Reading antibody mutations against a DUF86 protein

The target is a DUF86 domain-containing protein from Cyanobacteriota. Its site spans several helices, neighboring loops and the proline-rich C-terminal tail, and the binder is an antibody Fv.

Target sequence: MNRDNEIILDLVRASRLILQFTEDLELNTFSTDLKTQSSVLYQIVIIGEAVNRLSPEFAKTYPQIPINAIRGMRNRVVHQYKEVDIAILWEVIQTSIPALLNQIEPLIPPETP

Starting Fv: VH: EVQLVESGGGLVQPGGSLRLSCAASGFTFSFHQMNWVRQAPGKGLEWVGEIVRMFGVLTTHYAESVKGRFTISRDDSKNSLYLQMNSLKTEDTAVYYCARFDYYVRKGQPDDYTFRPWGQGTTVTVSS VL: DIVMTQTPLSLSVTPGQPASISCKSSQSFSSKDRLGYINWVLQKPGQSPQRLIYEVSNRVSGVPDRFSGSGSGTDFTLKISRVEAEDVGVYYCMQQLGPPTFGQGTKLEIK

Modelled complex:
């Protein structure tokens, strides 16, 4: 359980960075911005590795968080021949990362007195 | 301009069923988690439930007072949110609103996106 | 669920006088990651609810600067520096950290 709390913080931090990196970008600008694409993909890898470290008990306790789909996200974004699927990556940025933050921030442990 | 328009309310007997709709416009509906909130006559606001899509998976959460009786769904191709209400009780009598409560959006700034806008609501009356 | 408790539940104010509404949460919002989840909502007579304050203290665009929010931990406050006739209605505090929950409402009336 204590390790899950640290992993939740890692998930929050990586997710916030993705939103920060893509702030004010549009699809057409993002589609040609290889630096930002690479920075987002790195955070997606961090998120995938973080969910691999979550306990099985976490998955039972919070079934609304789709652990398996998050774990497989990188493979859905990167096609055969290592091409980035911009449409999937953009959808991840626009919907999935904000949704993940809205679901995991409530799980951050309260401050100790 | 962001708009949310609720419809489908009416008079129904206890034990009956009703389906509410919410038409969304002025924003990319598929990017946002959506909520239902209700207000019984002369009472305060009560959250009913939410529907979230992330990483290709759709999840729903409900207030205990409606769990098992109400089902939230969405059709992103029609920019529409739905509330299926079954086994209705007199205490379900309320004005029903759809709403966005997502704190995080693509910008990472909550000031433009939470609580926007509340429509006029749709009235559900459950009585014998 | 996080319980939000408002006081007072009813408030009569002479126009031009200040008003203050308190909201207490059953769970602390003291961490930097949690401070932004407190909102204030106004429902004017015969109207749909509208948001006044988000993130504890930020006014929504178009909300007069006589409205201010403050607080931390479990204690949050909405203040109106000088009440006007158009301020009548029911004020709710709201949290959105977990499943959203609302205070009971504070009905503001003019004396």
């Amino acid at each position: 359980m204590n390790r899950d709390n640290e992993i939740i913080l890692d998930l929050v931090r990586a997710s916030r960075l993705i939103l920060q990196f893509t702030e004010d970008l549009e699809l057409n600008t993002f589609s040609t911005d290889l630096k930002t694409q690479s920075s987002v993909l790195y955070q997606i890898v961090i998120i995938g590795e973080a969910v691999n470290r979550l306990s099985p008990e976490f998955a039972k306790t919070y079934p609304q968080i789709p652990i398996n789909a998050i774990r497989g996200m990188r493979n859905r974004v990167v096609h055969q021949y290592k091409e980035v699927d911009i449409a999937i990556l953009w959808e991840v940025i626009q919907t999935s990362i904000p949704a993940l933050l809205n679901q995991i921030e409530p799980l951050i442990p309260p401050e100790t007195p | 301009e962001v708009q949310l328009v609720e419809s489908g309310g009416g008079l129904v007997q206890p034990g009956g069923s009703l389906r509410l709709s919410c038409a969304a416009s002025g924003f990319t509906f598929s990017f946002h988690q959506m909520n239902w909130v209700r207000q019984a006559p002369g009472k305060g606001l009560e959250w009913v439930g939410e529907i979230v899509r992330m990483f290709g998976v759709l999840t729903t959460h409900y207030a205990e007072s409606v769990k098992g009786r109400f089902t939230i769904s969405r059709d992103d191709s029609k920019n529409s949110l739905y509330l299926q209400m079954n086994s209705l009780k007199t205490e379900d009598t309320a004005v029903y609103y759809c709403a966005r409560f997502d704190y995080y959006v693509r910008k990472g700034q909550p000031d433009d996106y939470t609580f926007r806008p509340w429509g006029q609501g749709t009235t559900v009356t459950v009585s014998s | 669920d996080i319980v939000m408790t408002q006081t007072p539940l009813s408030l009569s104010v002479t126009p031009g006088q200040p008003a203050s509404i308190s909201c207490k949460s059953s769970q602390s919002f003291s961490s930097k990651d949690r401070l932004g989840y407190i909102n204030w909502v106004l429902q004017k007579p015969g109207q749909s609810p509208q948001r006044l304050i988000y993130e504890v203290s930020n006014r929504v665009s178009g909300v007069p600067d006589r409205f201010s929010g403050s607080g931390s931990g479990t204690d949050f406050t909405l203040k109106i520096s000088r009440v006007e006739a158009e301020d009548v209605g029911v004020y709710y505090c709201m949290q959105q950290l977990g499943p959203p929950t609302f205070g009971q409402g504070t009905k503001l009336e003019i004396k």

All structures and binding outcomes here are computed, and none has been tested experimentally. Numbering runs sequentially along each chain, without an antibody scheme. Each step mutates the template, meaning the best design so far.

Problem 1. Should heavy-chain M54H/R106K be considered a predicted gain-of-binding variant?

Solution. No, it loses much of its predicted binding. In the template, heavy-chain M54 lies against target P66, A99 and L100, while R106 of the same chain hydrogen-bonds to target Q94 and the T22 backbone. The variant cannot be placed reliably, and neither mutation can be blamed alone.

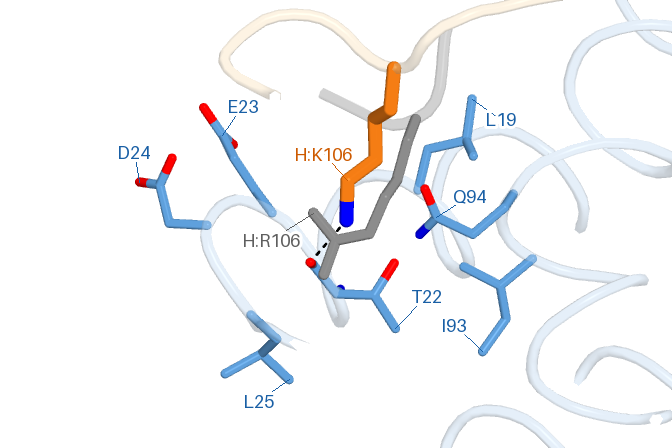
Heavy-chain R106K near target T22 and Q94, with the old side chain gray, the new one orange and target residues blue. Each close-up shows one of several predicted models, with close polar atoms joined by dashes; a bond that most other predictions lack is treated as absent in the text.

Problem 2. Suppose heavy-chain V105W/K107N were present. Would the Fv be a poorer binder in the model?

Solution. Yes, a far poorer one, with no dependable pose. The original valine has no lasting contact and the lysine only grazes target E23 and D24, so the contacts do not explain so large a drop.

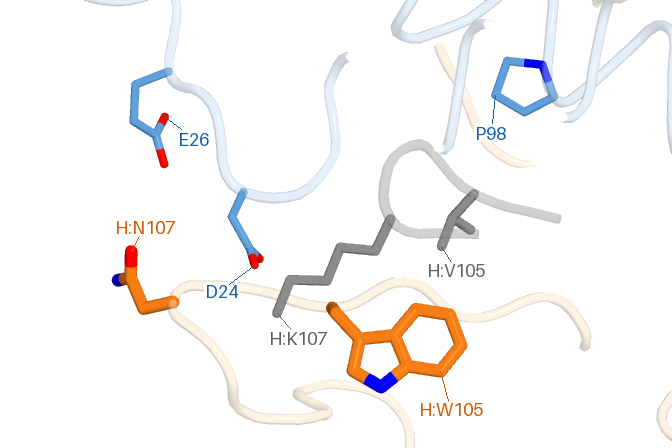
Heavy-chain V105W/K107N, overlaid on the template pose, near target D24, E26 and P98.

Problem 3. Is predicted binding impaired by heavy-chain R106L?

Solution. Yes, severely. Leucine's side chain cannot make arginine's hydrogen bonds to target T22 and Q94. That may matter in this template, though no reliable pose is available to check.

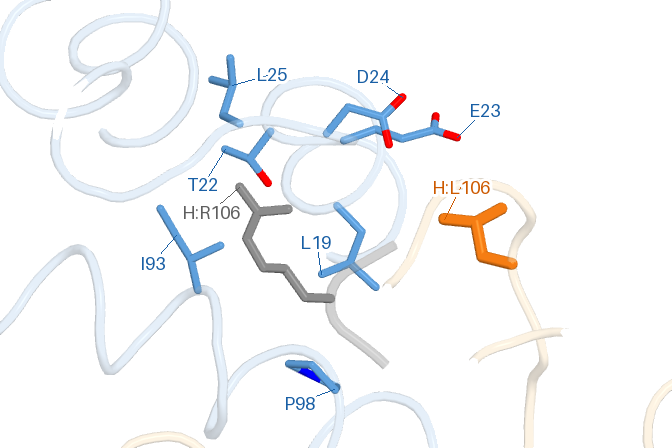
Heavy-chain R106L, overlaid on the template pose, near target T22 and I93.

Problem 4. Should heavy-chain Y103S/R106I be expected to gain binding?

Solution. No, a large loss is predicted, and the pose is uncertain. Isoleucine also lacks arginine's hydrogen-bonding group. The tyrosine has a backbone hydrogen bond with target N102, but the effect of replacing it is not isolated.

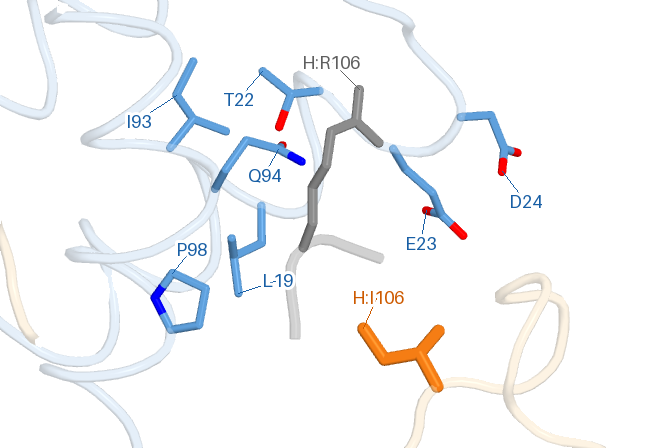
Heavy-chain R106I, overlaid on the template pose, near target T22, I93 and Q94.

Problem 5. Suppose heavy-chain R106L came with light-chain D33E. Would predicted binding be poorer?

Solution. No, about as good as before, and the template stays. Neither new residue keeps a steady contact, so the arginine's hydrogen bonds and the aspartate's salt bridge to target R16 both disappear. The contacts do not explain why adding D33E offsets the loss in step 3, but the arginine appears dispensable in this setting.

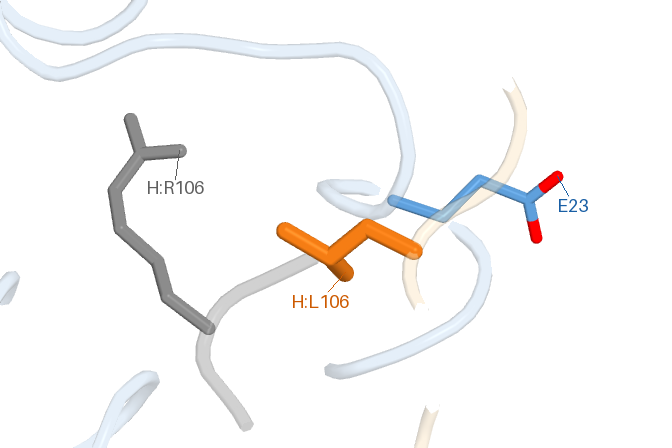
Heavy-chain R106L near target E23, with the template overlaid on the variant's pose.

Problem 6. Is modeled binding impaired by heavy-chain R106Y?

Solution. Yes, greatly, and no trustworthy pose emerges. A rigid ring is probably a poor substitute for a flexible arginine that reaches both target T22 and Q94.

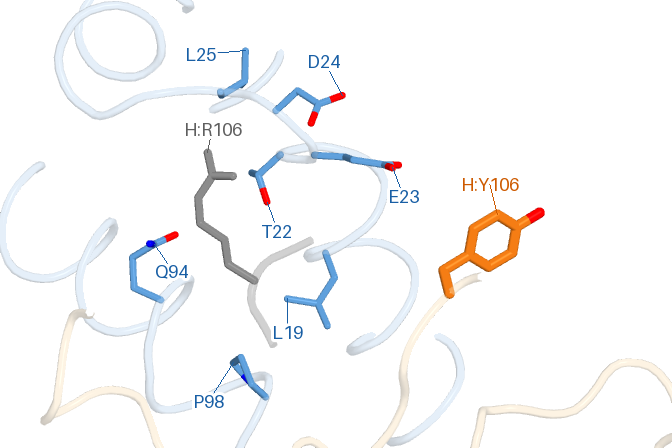
Heavy-chain R106Y, overlaid on the template pose, near target T22 and Q94.

Problem 7. Should heavy-chain F31L with light-chain Q96R count as a predicted gain in binding?

Solution. Yes, it gains, and both mutations enter the template. Leucine retains phenylalanine's packing against target Q94 and T95 and adds E91. The arginine brushes target N102, where glutamine had no stable contact, and light-chain L35 now meets target R16. Leucine may fit this helix surface better, but either mutation could be responsible.

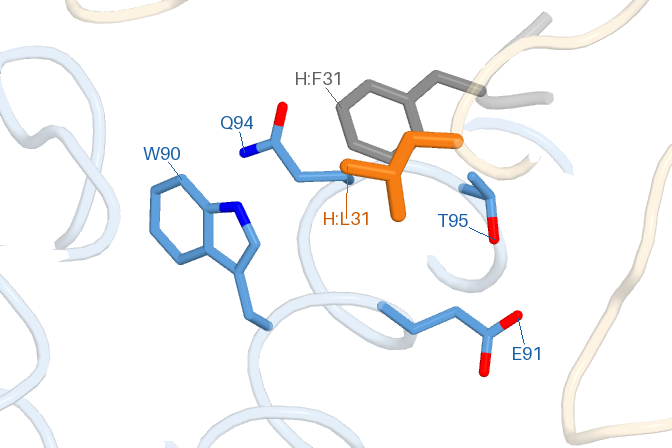
Heavy-chain F31L beside target E91, Q94 and T95.

Problem 8. Suppose heavy-chain D111K and light-chain G36R were present. Would the Fv be expected to bind more poorly?

Solution. No, it is predicted to bind better, and both are carried forward. Neither position contacts the target steadily before or after, and light-chain L35 leaves target R16. Added positive charge might suit this acidic target at a distance, but direct contacts offer no explanation.

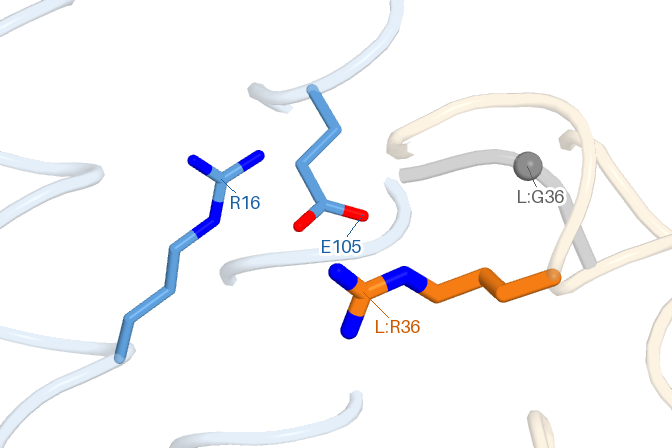
Light-chain G36R with target R16 and E105.

Problem 9. Is predicted binding impaired by heavy-chain F55S?

Solution. Yes, sharply. Phenylalanine nestles among target A69, I70, M73, V92, S96 and L100, a largely hydrophobic patch between helices. Serine keeps the backbone hydrogen bond with target S96 and adds a bond to the A69 backbone, but packs against A69 alone. One new polar bond apparently cannot repay the loss of a buried ring.

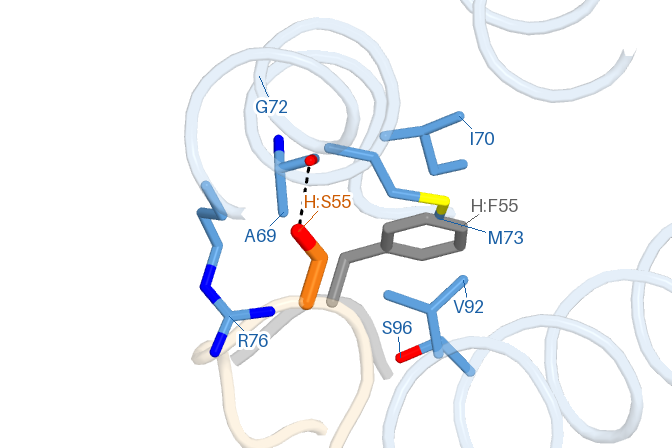
Heavy-chain F55S among target A69, I70, M73, V92 and S96.

Problem 10. Should heavy-chain L31F/V105N be considered a gain-of-binding variant in the model?

Solution. No, it loses predicted binding. Phenylalanine keeps leucine's contacts and adds target Q94, while asparagine, like valine, makes no steady contact. Elsewhere, heavy-chain Y103 loses its packing against target P98 and A99, and heavy-chain R106 its bond to target T22. These losses may outweigh the contacts gained.

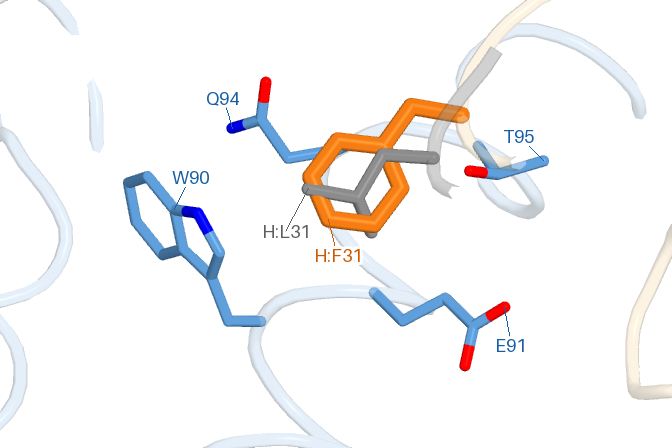
Heavy-chain L31F beside target E91, Q94 and T95.

Problem 11. Suppose heavy-chain Q33A were present. Would the modeled Fv become a poorer binder?

Solution. No, a better one, and it becomes the template. Glutamine's hydrogen bond to the target T95 backbone vanishes with no replacement from alanine, while light-chain S28 gains contact with target P113. Perhaps the smaller residue lets the Fv settle more comfortably, or the bond never repaid the cost of removing water from glutamine.

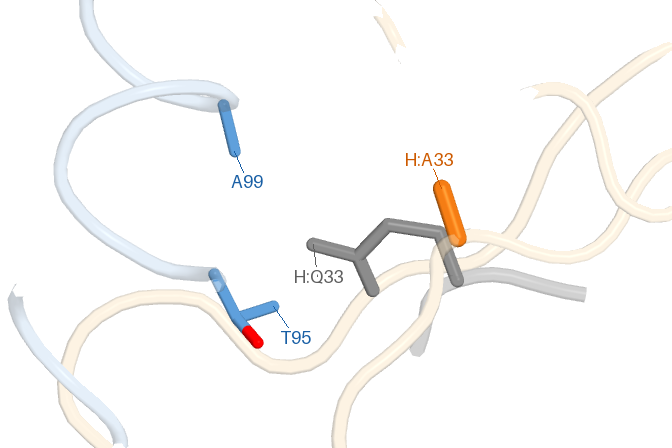
Heavy-chain Q33A near target T95 and A99.

Problem 12. Is computed binding impaired by heavy-chain Y103E with light-chain R34T?

Solution. Yes, heavily. Tyrosine rests against target P98, A99 and N102, whereas glutamate only skims that surface. Threonine removes a like-charge pairing with target R16 and trades a hydrogen bond to the target E105 backbone for one to E111. That exchange looks mild, so lost aromatic packing is the likelier cause, though it is not isolated.

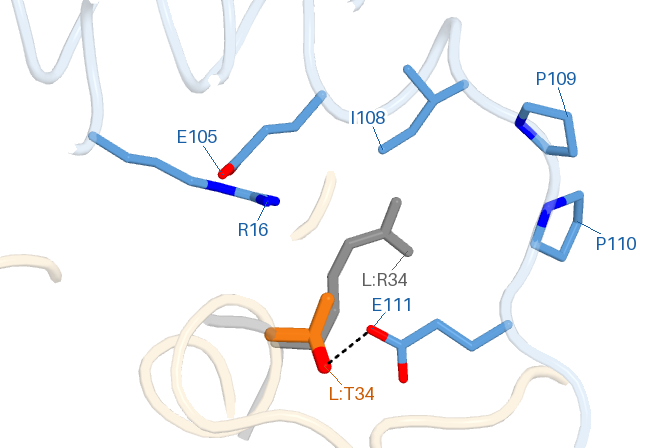
Light-chain R34T near target R16, E105 and E111.

Problem 13. Should light-chain S31D be considered a predicted gain-of-binding variant?

Solution. No, the prediction is neutral, and the template stays. Serine hydrogen-bonds to target E111, while aspartate gives that up for a glancing contact with target R16. Attraction to that arginine may compensate for the reduced hold on the tail.

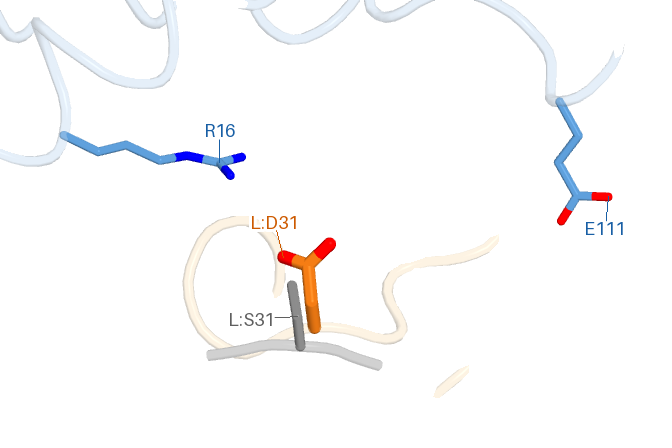
Light-chain S31D with target R16 and E111.

Problem 14. Suppose light-chain S28R were present. Would predicted binding be poorer?

Solution. No, about as good as before, and the mutation is not kept. Arginine adds target T112 to serine's contacts with target E111 and P113, but forms no salt bridge. Extra contact with a probably mobile tail may be worth little.

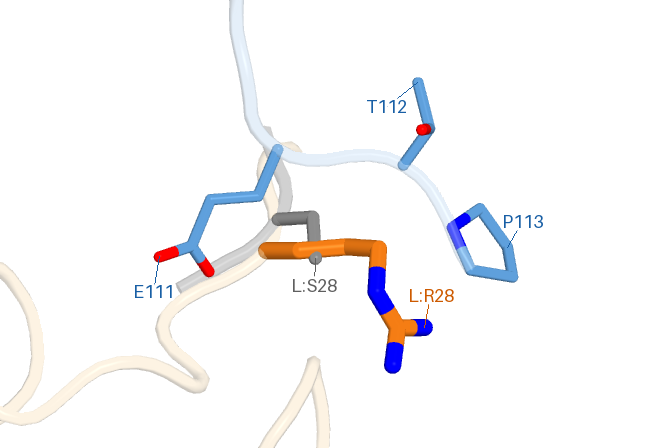
Light-chain S28R beside target E111, T112 and P113.

Problem 15. Is modeled binding impaired by heavy-chain M54F with light-chain G98R?

Solution. Yes, it is impaired. Phenylalanine keeps methionine's partners and adds target Q103, and arginine leans on target P106, which glycine hardly reached. However, heavy-chain R106 loses its bond to target Q94, heavy-chain H61 loses packing against target Q103, and light-chain R36 nears the like-charged target R16. Added bulk at either position may shift the interface.

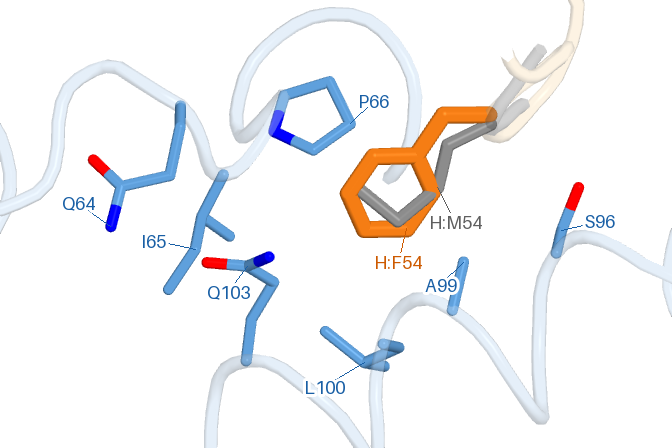
Heavy-chain M54F among target P66, A99, L100 and Q103.

Problem 16. Should heavy-chain K107W with light-chain Y37E be expected to gain binding?

Solution. No, it loses a great deal of predicted binding. Lysine lies against target E23, which tryptophan only grazes. Tyrosine packs against and hydrogen-bonds to target E105, whereas glutamate does neither and may be repelled. Both mutations remove a plausible partner for an acidic residue, so either could drive the loss.

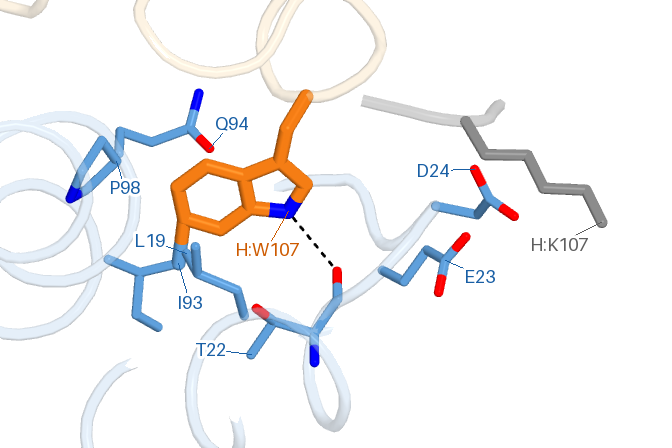
Heavy-chain K107W near target E23 and D24, with the template overlaid on the variant's pose.

The best design is the template from step 11, carrying heavy-chain F31L/Q33A/D111K and light-chain G36R/Q96R. It is predicted to bind far better than the start, with a confidently modeled interface.

Final Fv: VH: EVQLVESGGGLVQPGGSLRLSCAASGFTFSLHAMNWVRQAPGKGLEWVGEIVRMFGVLTTHYAESVKGRFTISRDDSKNSLYLQMNSLKTEDTAVYYCARFDYYVRKGQPKDYTFRPWGQGTTVTVSS VL: DIVMTQTPLSLSVTPGQPASISCKSSQSFSSKDRLRYINWVLQKPGQSPQRLIYEVSNRVSGVPDRFSGSGSGTDFTLKISRVEAEDVGVYYCMQRLGPPTFGQGTKLEIK

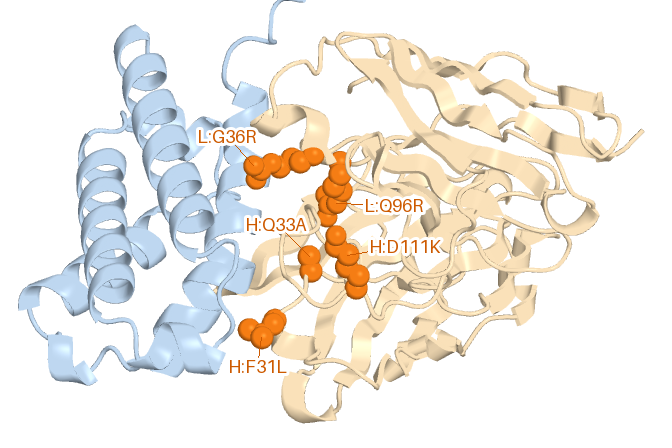
The whole final complex, with the target pale blue, the binder pale orange and side chains that differ from the start as orange spheres.

Against this target, the predictions favor a hydrophobic center, with an aromatic ring at heavy-chain F55 between the helices and heavy-chain M54 and Y103 packing nearby. Around it they favor matched polar partners: heavy-chain R106 for target T22 and Q94, heavy-chain K107 for target E23, and light-chain Y37 for target E105. Of these, only heavy-chain F55 and R106 are tested singly, and replacing the arginine is tolerated once, alongside light-chain D33E.

The predictions also favor a small side chain at heavy-chain position 33. Paired mutations lend support to leucine at heavy-chain 31 and positive charge at heavy-chain 111 and light-chain 36 and 96. Light-chain 28 and 31, facing the tail, tolerate the changes tried. The changes to avoid are trading packed aromatic rings for small or acidic side chains, and adding bulk that wins local contacts while disturbing hydrogen bonds elsewhere.